Side-chain swaps in a minibinder for a Streptomyces DUF4262 protein

A phenylalanine juts from a helix of the DUF4262 domain-containing protein from Streptomyces, at one edge of a site that continues into loops rich in proline and histidine. This site was the target for variants of an 88-residue minibinder. Every structure and every gain or loss in binding described here was a computed prediction, unconfirmed by measurement.

Target sequence: MSEETPPATEPEDAFVPIAQDLNSCGLRCRLVFSAPLDEDPRWWRQLIVSGVPVGFLECEPDTDPATLAKDLAFHTQAAVLENLQAIEDSRAWPHCRAGHPHPMSLASDGEGQWPYWHCPKDRSYRWNVGDHPGNAGWRDAWVR

Starting binder: SYEEAVELVDKVAKKLEALAKKKGFELEYKLEGKIFKVRISKASNFKDLINDFKDKVYLDGDDATFTFDEPVLARYFLKMLKDRIGQQ

The binder's first helix rested on target F74. Its third helix, including positions 72 to 87, ran between the target helix and the loops bearing P103 and P120. Each variant was built on the best design so far, the incumbent, and compared with it. Swapped residues always belong to the binder.

The first variant combined R75Y and K79N. R75 had hydrogen-bonded to the backbone of target A78 and paired with E82, while K79 grazed target L81 and Q85. The pair was predicted to stabilize the complex greatly, and both swaps were kept. Y75 preserved the backbone bond and lay against target A78 and L81, N79 met target L81 and E82, and binder Y76 gained target L81 and L84. Better cover for this nonpolar helix face probably outweighed the lost salt bridge.

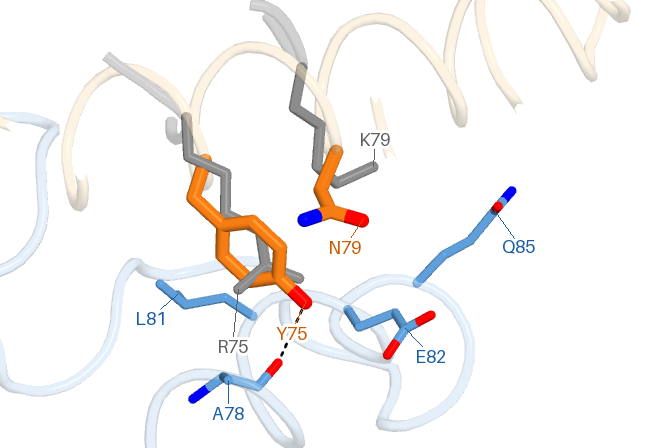
R75Y and K79N, with old side chains gray, new ones orange, and target A78, L81, E82 and Q85 blue. Each close-up shows one of several predicted models, with close polar atoms joined by dashes; some don't hold up in repeat predictions, and the text doesn't count them.

Next came L8V, in the first helix against target F74, and D83M, against target Q85. They were predicted to destabilize the complex. Both contacts survived, leaving no clear explanation.

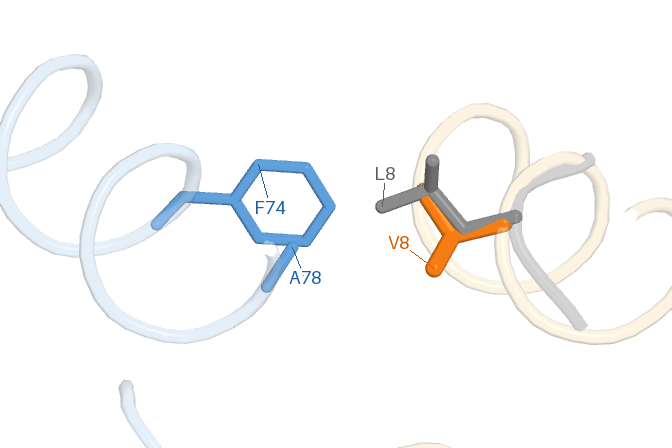
L8V beside target F74 and A78.

A5V changed another neighbor of target F74, while Y75E replaced the ring lying on target A78 and L81. Strong destabilization was predicted. E75 only brushed A78, and binder L8 lost F74. Glutamate probably covered the patch poorly and may have been repelled by target E82.

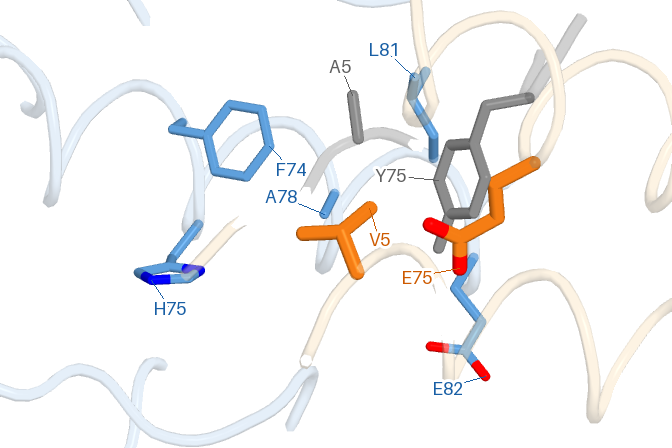
Y75E and A5V near target F74, A78, L81 and E82.

V72I and L73N altered the valine on target P103 and S105 and the leucine on target H102 and P120. This variant was predicted to destabilize the complex severely, and it could not be placed reliably. Crowding at 72 or polarity at 73 could have been responsible.

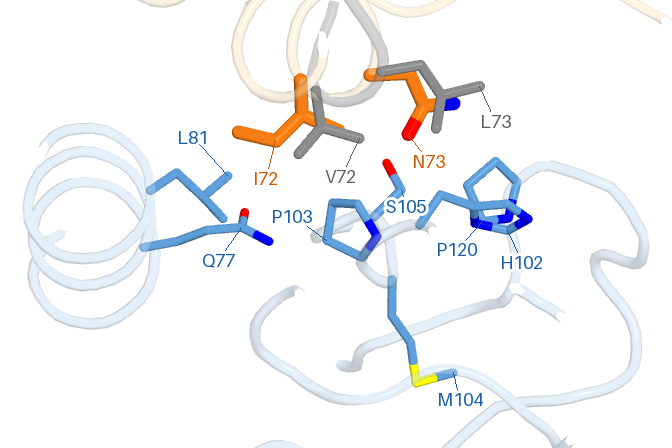
V72I and L73N laid onto the incumbent's pose, with target H102, P103, S105 and P120.

S1R and L8T, both beside target F74, accompanied Y75E over target A78 and L81. The prediction was a much less stable complex. R1 approached the like charge of target K70, T8 barely reached F74, and E75 kept L81 but lost the backbone bond. Each plausibly contributed.

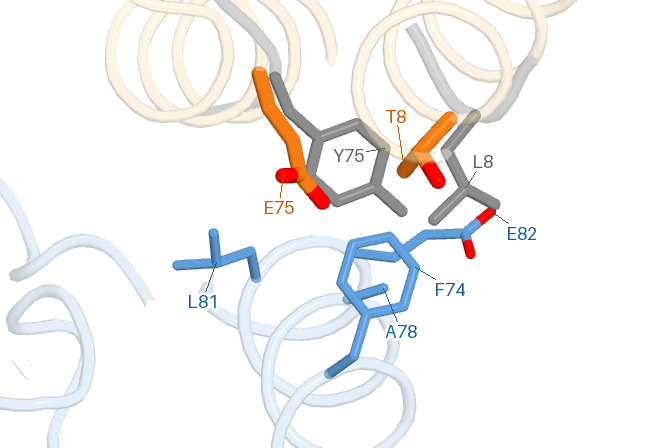
Y75E and L8T with target F74, A78, L81 and E82.

L16A in the first helix and K56D in a loop changed residues with no lasting target contact, while M80R replaced one that skimmed target L84 and S90. The trio was predicted to stabilize the complex and became the incumbent. D56 formed a salt bridge with target K121 as binder D55 lost its own. Binder Y76 gained a hydrogen bond to the backbone of target S90, and binder Q87 one to target Q85. These polar links may explain the gain, though no single swap can be credited.

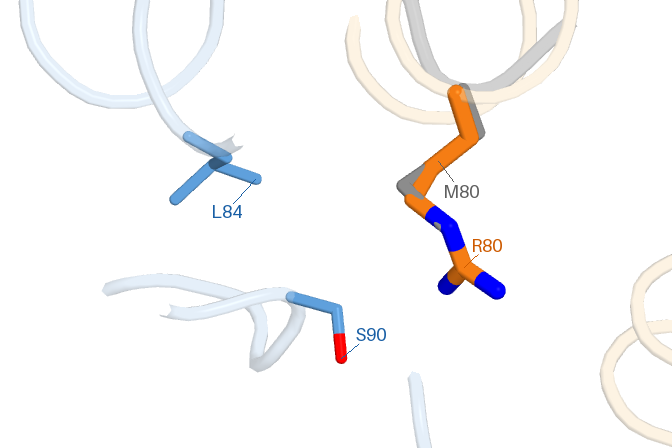
M80R beside target L84 and S90.

V72E put a charge against target P103 and S105, and Y75F removed the hydroxyl near target A78. Together they were predicted to destabilize the complex sharply. F75 still covered the helix without its hydrogen bond, but E72 lost P103, suggesting that the proline ring needed a nonpolar partner.

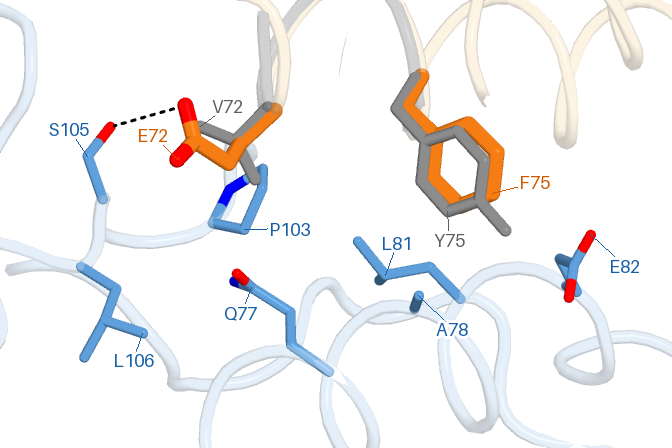
V72E and Y75F with target A78, L81, P103 and S105.

Y75W and Q87H replaced residues hydrogen-bonded to target A78 and Q85, respectively. A large loss of stability was predicted. Both bonds vanished, and binder Y76 lost target L81 and S90. The bulkier tryptophan may have disturbed its neighbor.

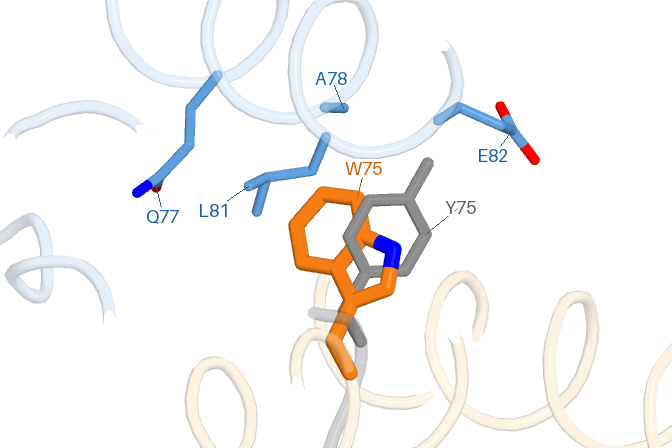
Y75W against target Q77, A78, L81 and E82.

Another variant joined S1R, near target F74, with D56S at the bridge to target K121 and L73H on target H102 and P120. It was predicted to destabilize the complex. R1 paired with target D71, but apparently could not make up for S56 losing K121 and H73 losing P120.

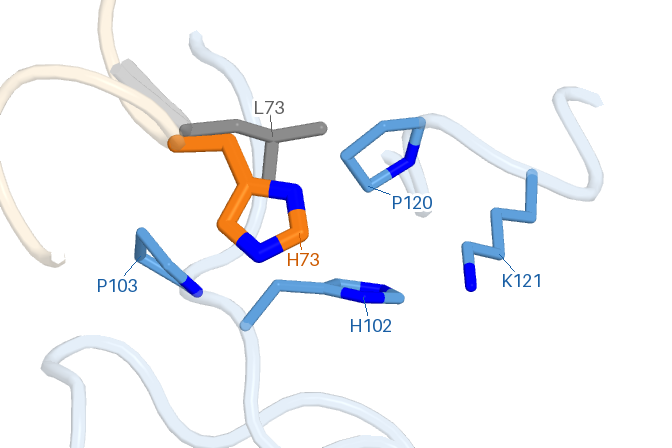
L73H among target H102, P103, P120 and K121.

Y75K and Y76F changed the adjacent tyrosines. Y75 had covered target A78 and L81, while Y76 nestled among target L81, L84, A92, H102 and P103, bonding to the backbones of S90 and P101. The swaps were predicted to destabilize the complex greatly. K75 traded its contacts for a salt bridge with target E82, and F76 lost both leucines and, lacking a hydroxyl, both bonds. One charge pair was probably poor compensation.

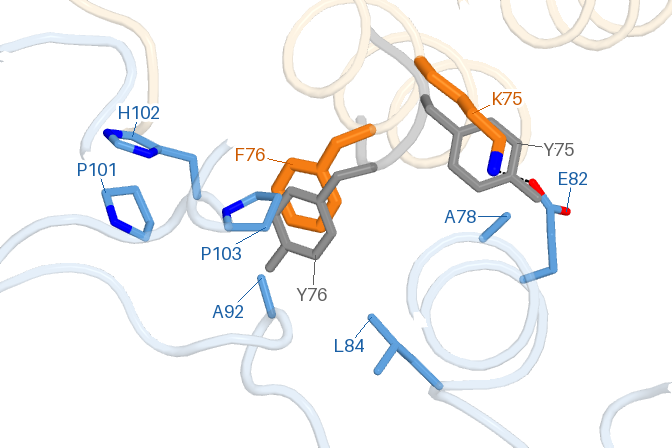
Y76F and Y75K with target E82, A92, P101, H102 and P103.

Y75R and Y76I revisited the same helix patch and pocket. Here too, the computed complex was far less stable. R75 bonded to target A78 and paired with E82, as at the start, but I76 held only target P103. Isoleucine was probably too short to span the pocket.

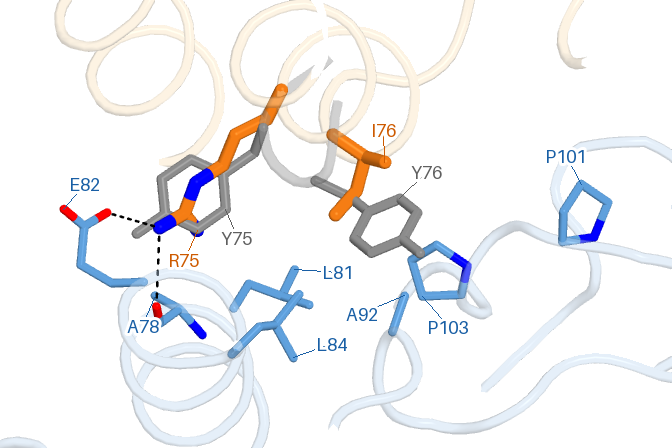
Y76I and Y75R near target A78, E82, A92 and P103.

V72L enlarged the residue on target P103 and S105, and D83L changed the one on target Q85. Heavy destabilization was predicted. L83 kept its partner, but L72 shifted to target F74 and Q77, and binder Y75 lost its backbone bond. Leucine may not have fitted the valine's space.

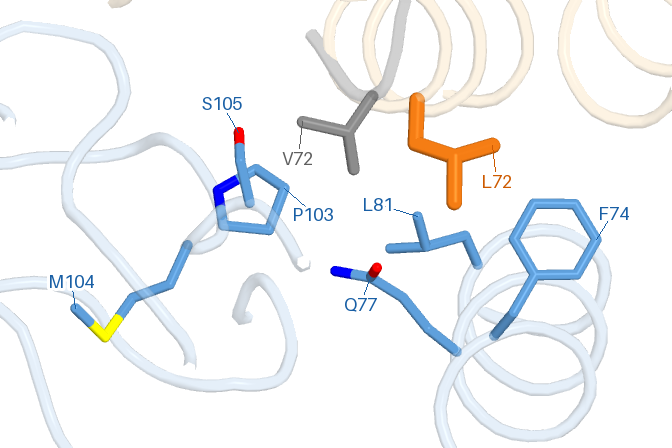
V72L with target F74, Q77, P103 and S105.

A16L, away from the interface, came with N79L, on target L81 and E82, and R80Q, at the fringe of target S90. Predicted stability was essentially unchanged, so the incumbent stayed. L79 kept both partners, suggesting that shape mattered more than polarity there. The hydrogen bonds to target S90 and Q85 disappeared at no evident net cost.

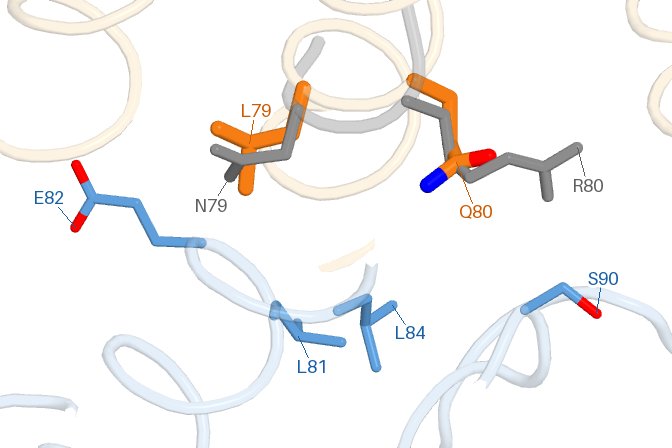
N79L and R80Q beside target L81, E82, L84 and S90.

Y75E and N79G altered two residues covering target A78, L81 and E82. They were predicted to destabilize the complex substantially. E75 retained only L81, and G79 made no stable contact. Beyond the lost packing, flexible glycine may have weakened the binder's helix.

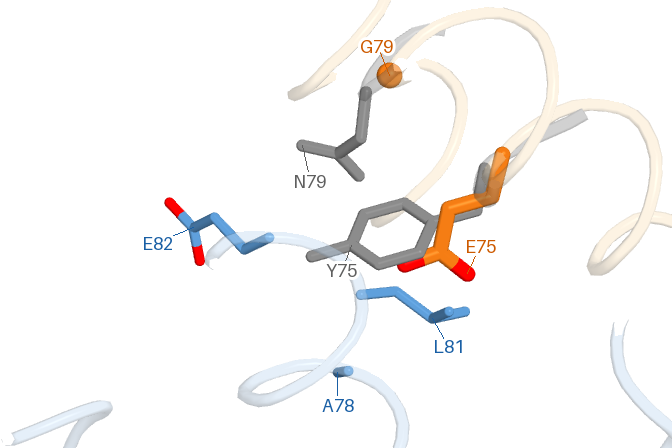
Y75E and N79G facing target A78, L81 and E82.

E70R reversed a loop charge that touched target P120 and paired with R123, alongside V72L and Y76I on either side of target P103. The prediction was severe destabilization, with no dependable binding arrangement. Charge repulsion may have compounded poor fit.

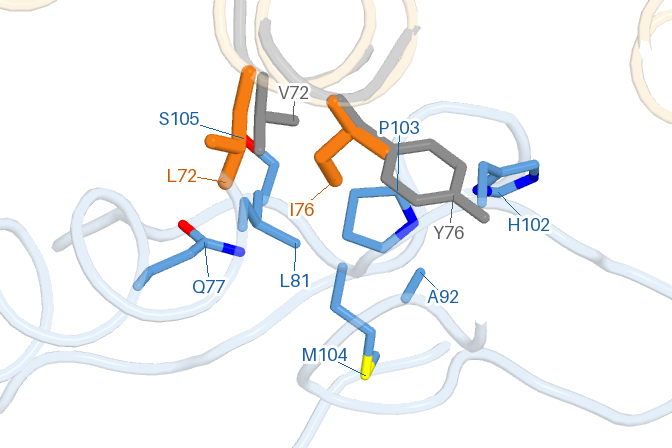
Y76I and V72L overlaid on the incumbent's pose, with target L81, A92, P103 and S105.

Y75F, over target A78 and L81, was then paired with R80A, which had grazed target S90. The pair was predicted to leave stability about the same and was not kept. F75 lost the backbone bond but lay against target A78, L81 and E82. The ring thus seemed more important than its hydroxyl, which points to V72E as the likely problem in the earlier pairing.

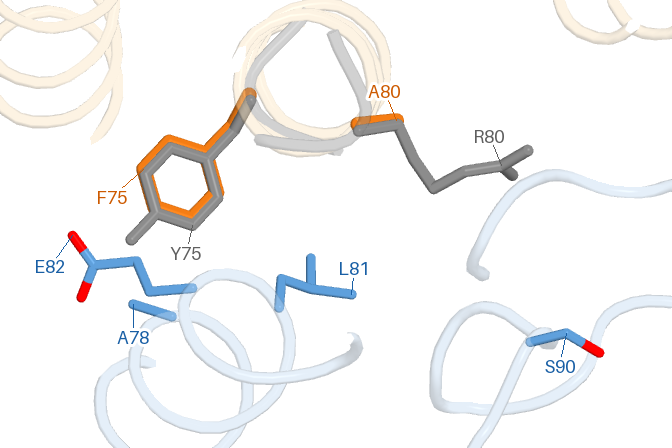
Y75F and R80A with target A78, L81, E82 and S90.

A5V, on target F74, was tried with Y76V, in the pocket by target A92 and H102. This was predicted to destabilize the complex greatly, and no trustworthy pose emerged. Valine probably left the pocket underfilled, although A5V may also have hurt.

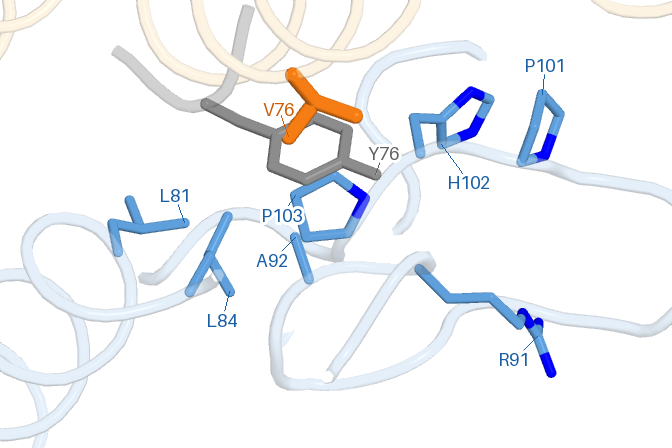
Y76V with target L81, L84, A92, H102 and P103.

A5Y and N79R added bulk against target F74 and against target L81 and E82, respectively. The modelled complex became much less stable. Y5 gained a hydrogen bond to target Q77, but R79 lost L81. Crowding or the loss of that nonpolar contact could account for it.

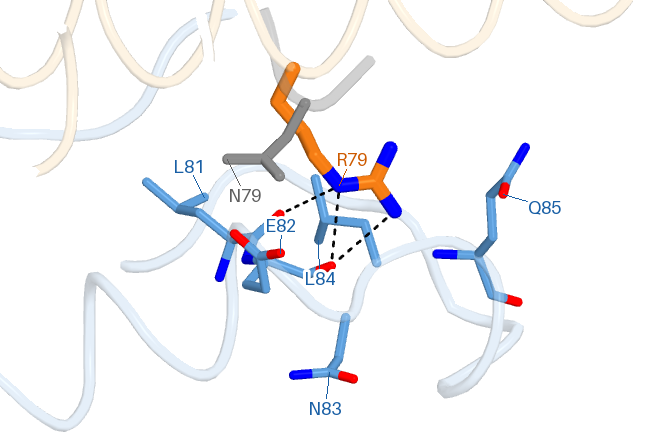
N79R near target L81, E82, L84 and Q85.

K34Y in a loop, V57A in a strand and F77L in the third helix replaced residues without persistent target contacts. They were predicted neither to stabilize nor to destabilize the complex appreciably, and were not kept. The new side chains also stayed off the target, which probably explains the tie.

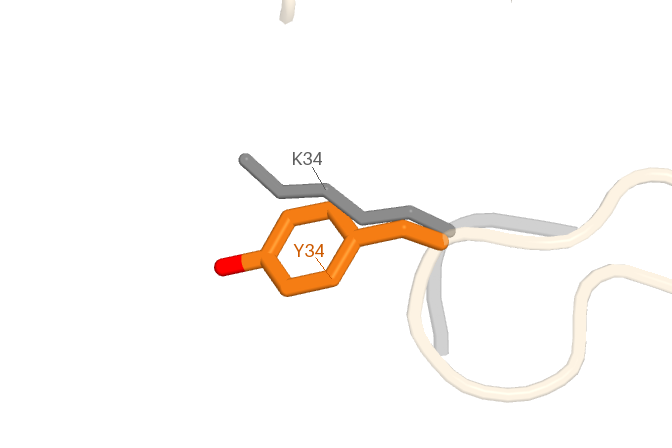
K34Y, with no target residue close enough to draw.

The best design overall was the sixth variant, carrying L16A, K56D, R75Y, K79N and M80R. It was predicted to form a far more stable complex than the start, with a confidently modelled interface.

Final binder: SYEEAVELVDKVAKKAEALAKKKGFELEYKLEGKIFKVRISKASNFKDLINDFKDDVYLDGDDATFTFDEPVLAYYFLNRLKDRIGQQ

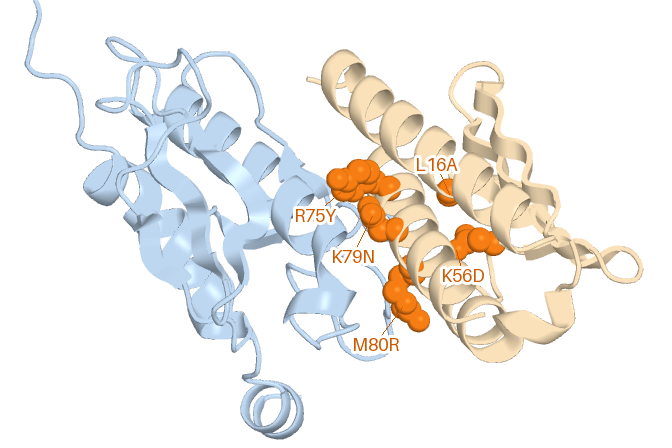
The final complex, with the target pale blue, the binder pale orange and side chains changed from the start as orange spheres.

For this target, the predictions favored an interface carried by the binder's third helix. They preferred tyrosine at 76, with a ring to fill the pocket and a hydroxyl to reach the loop backbone, and tyrosine or phenylalanine at 75 over target A78 and L81. Valine at 72 and leucine at 73 suited target P103 and P120, while asparagine or leucine served at 79. Around this core, the favored designs kept binder A5 and L8 on target F74, and acids at 56 and 70 opposite target K121 and R123.

The predictions disfavored variants with charge or tryptophan at 75, smaller residues at 76, extra bulk at 5 or 72, polar residues at 72 or 73, and glycine or arginine at 79. Because swaps always came in groups, each of these preferences remains an inference.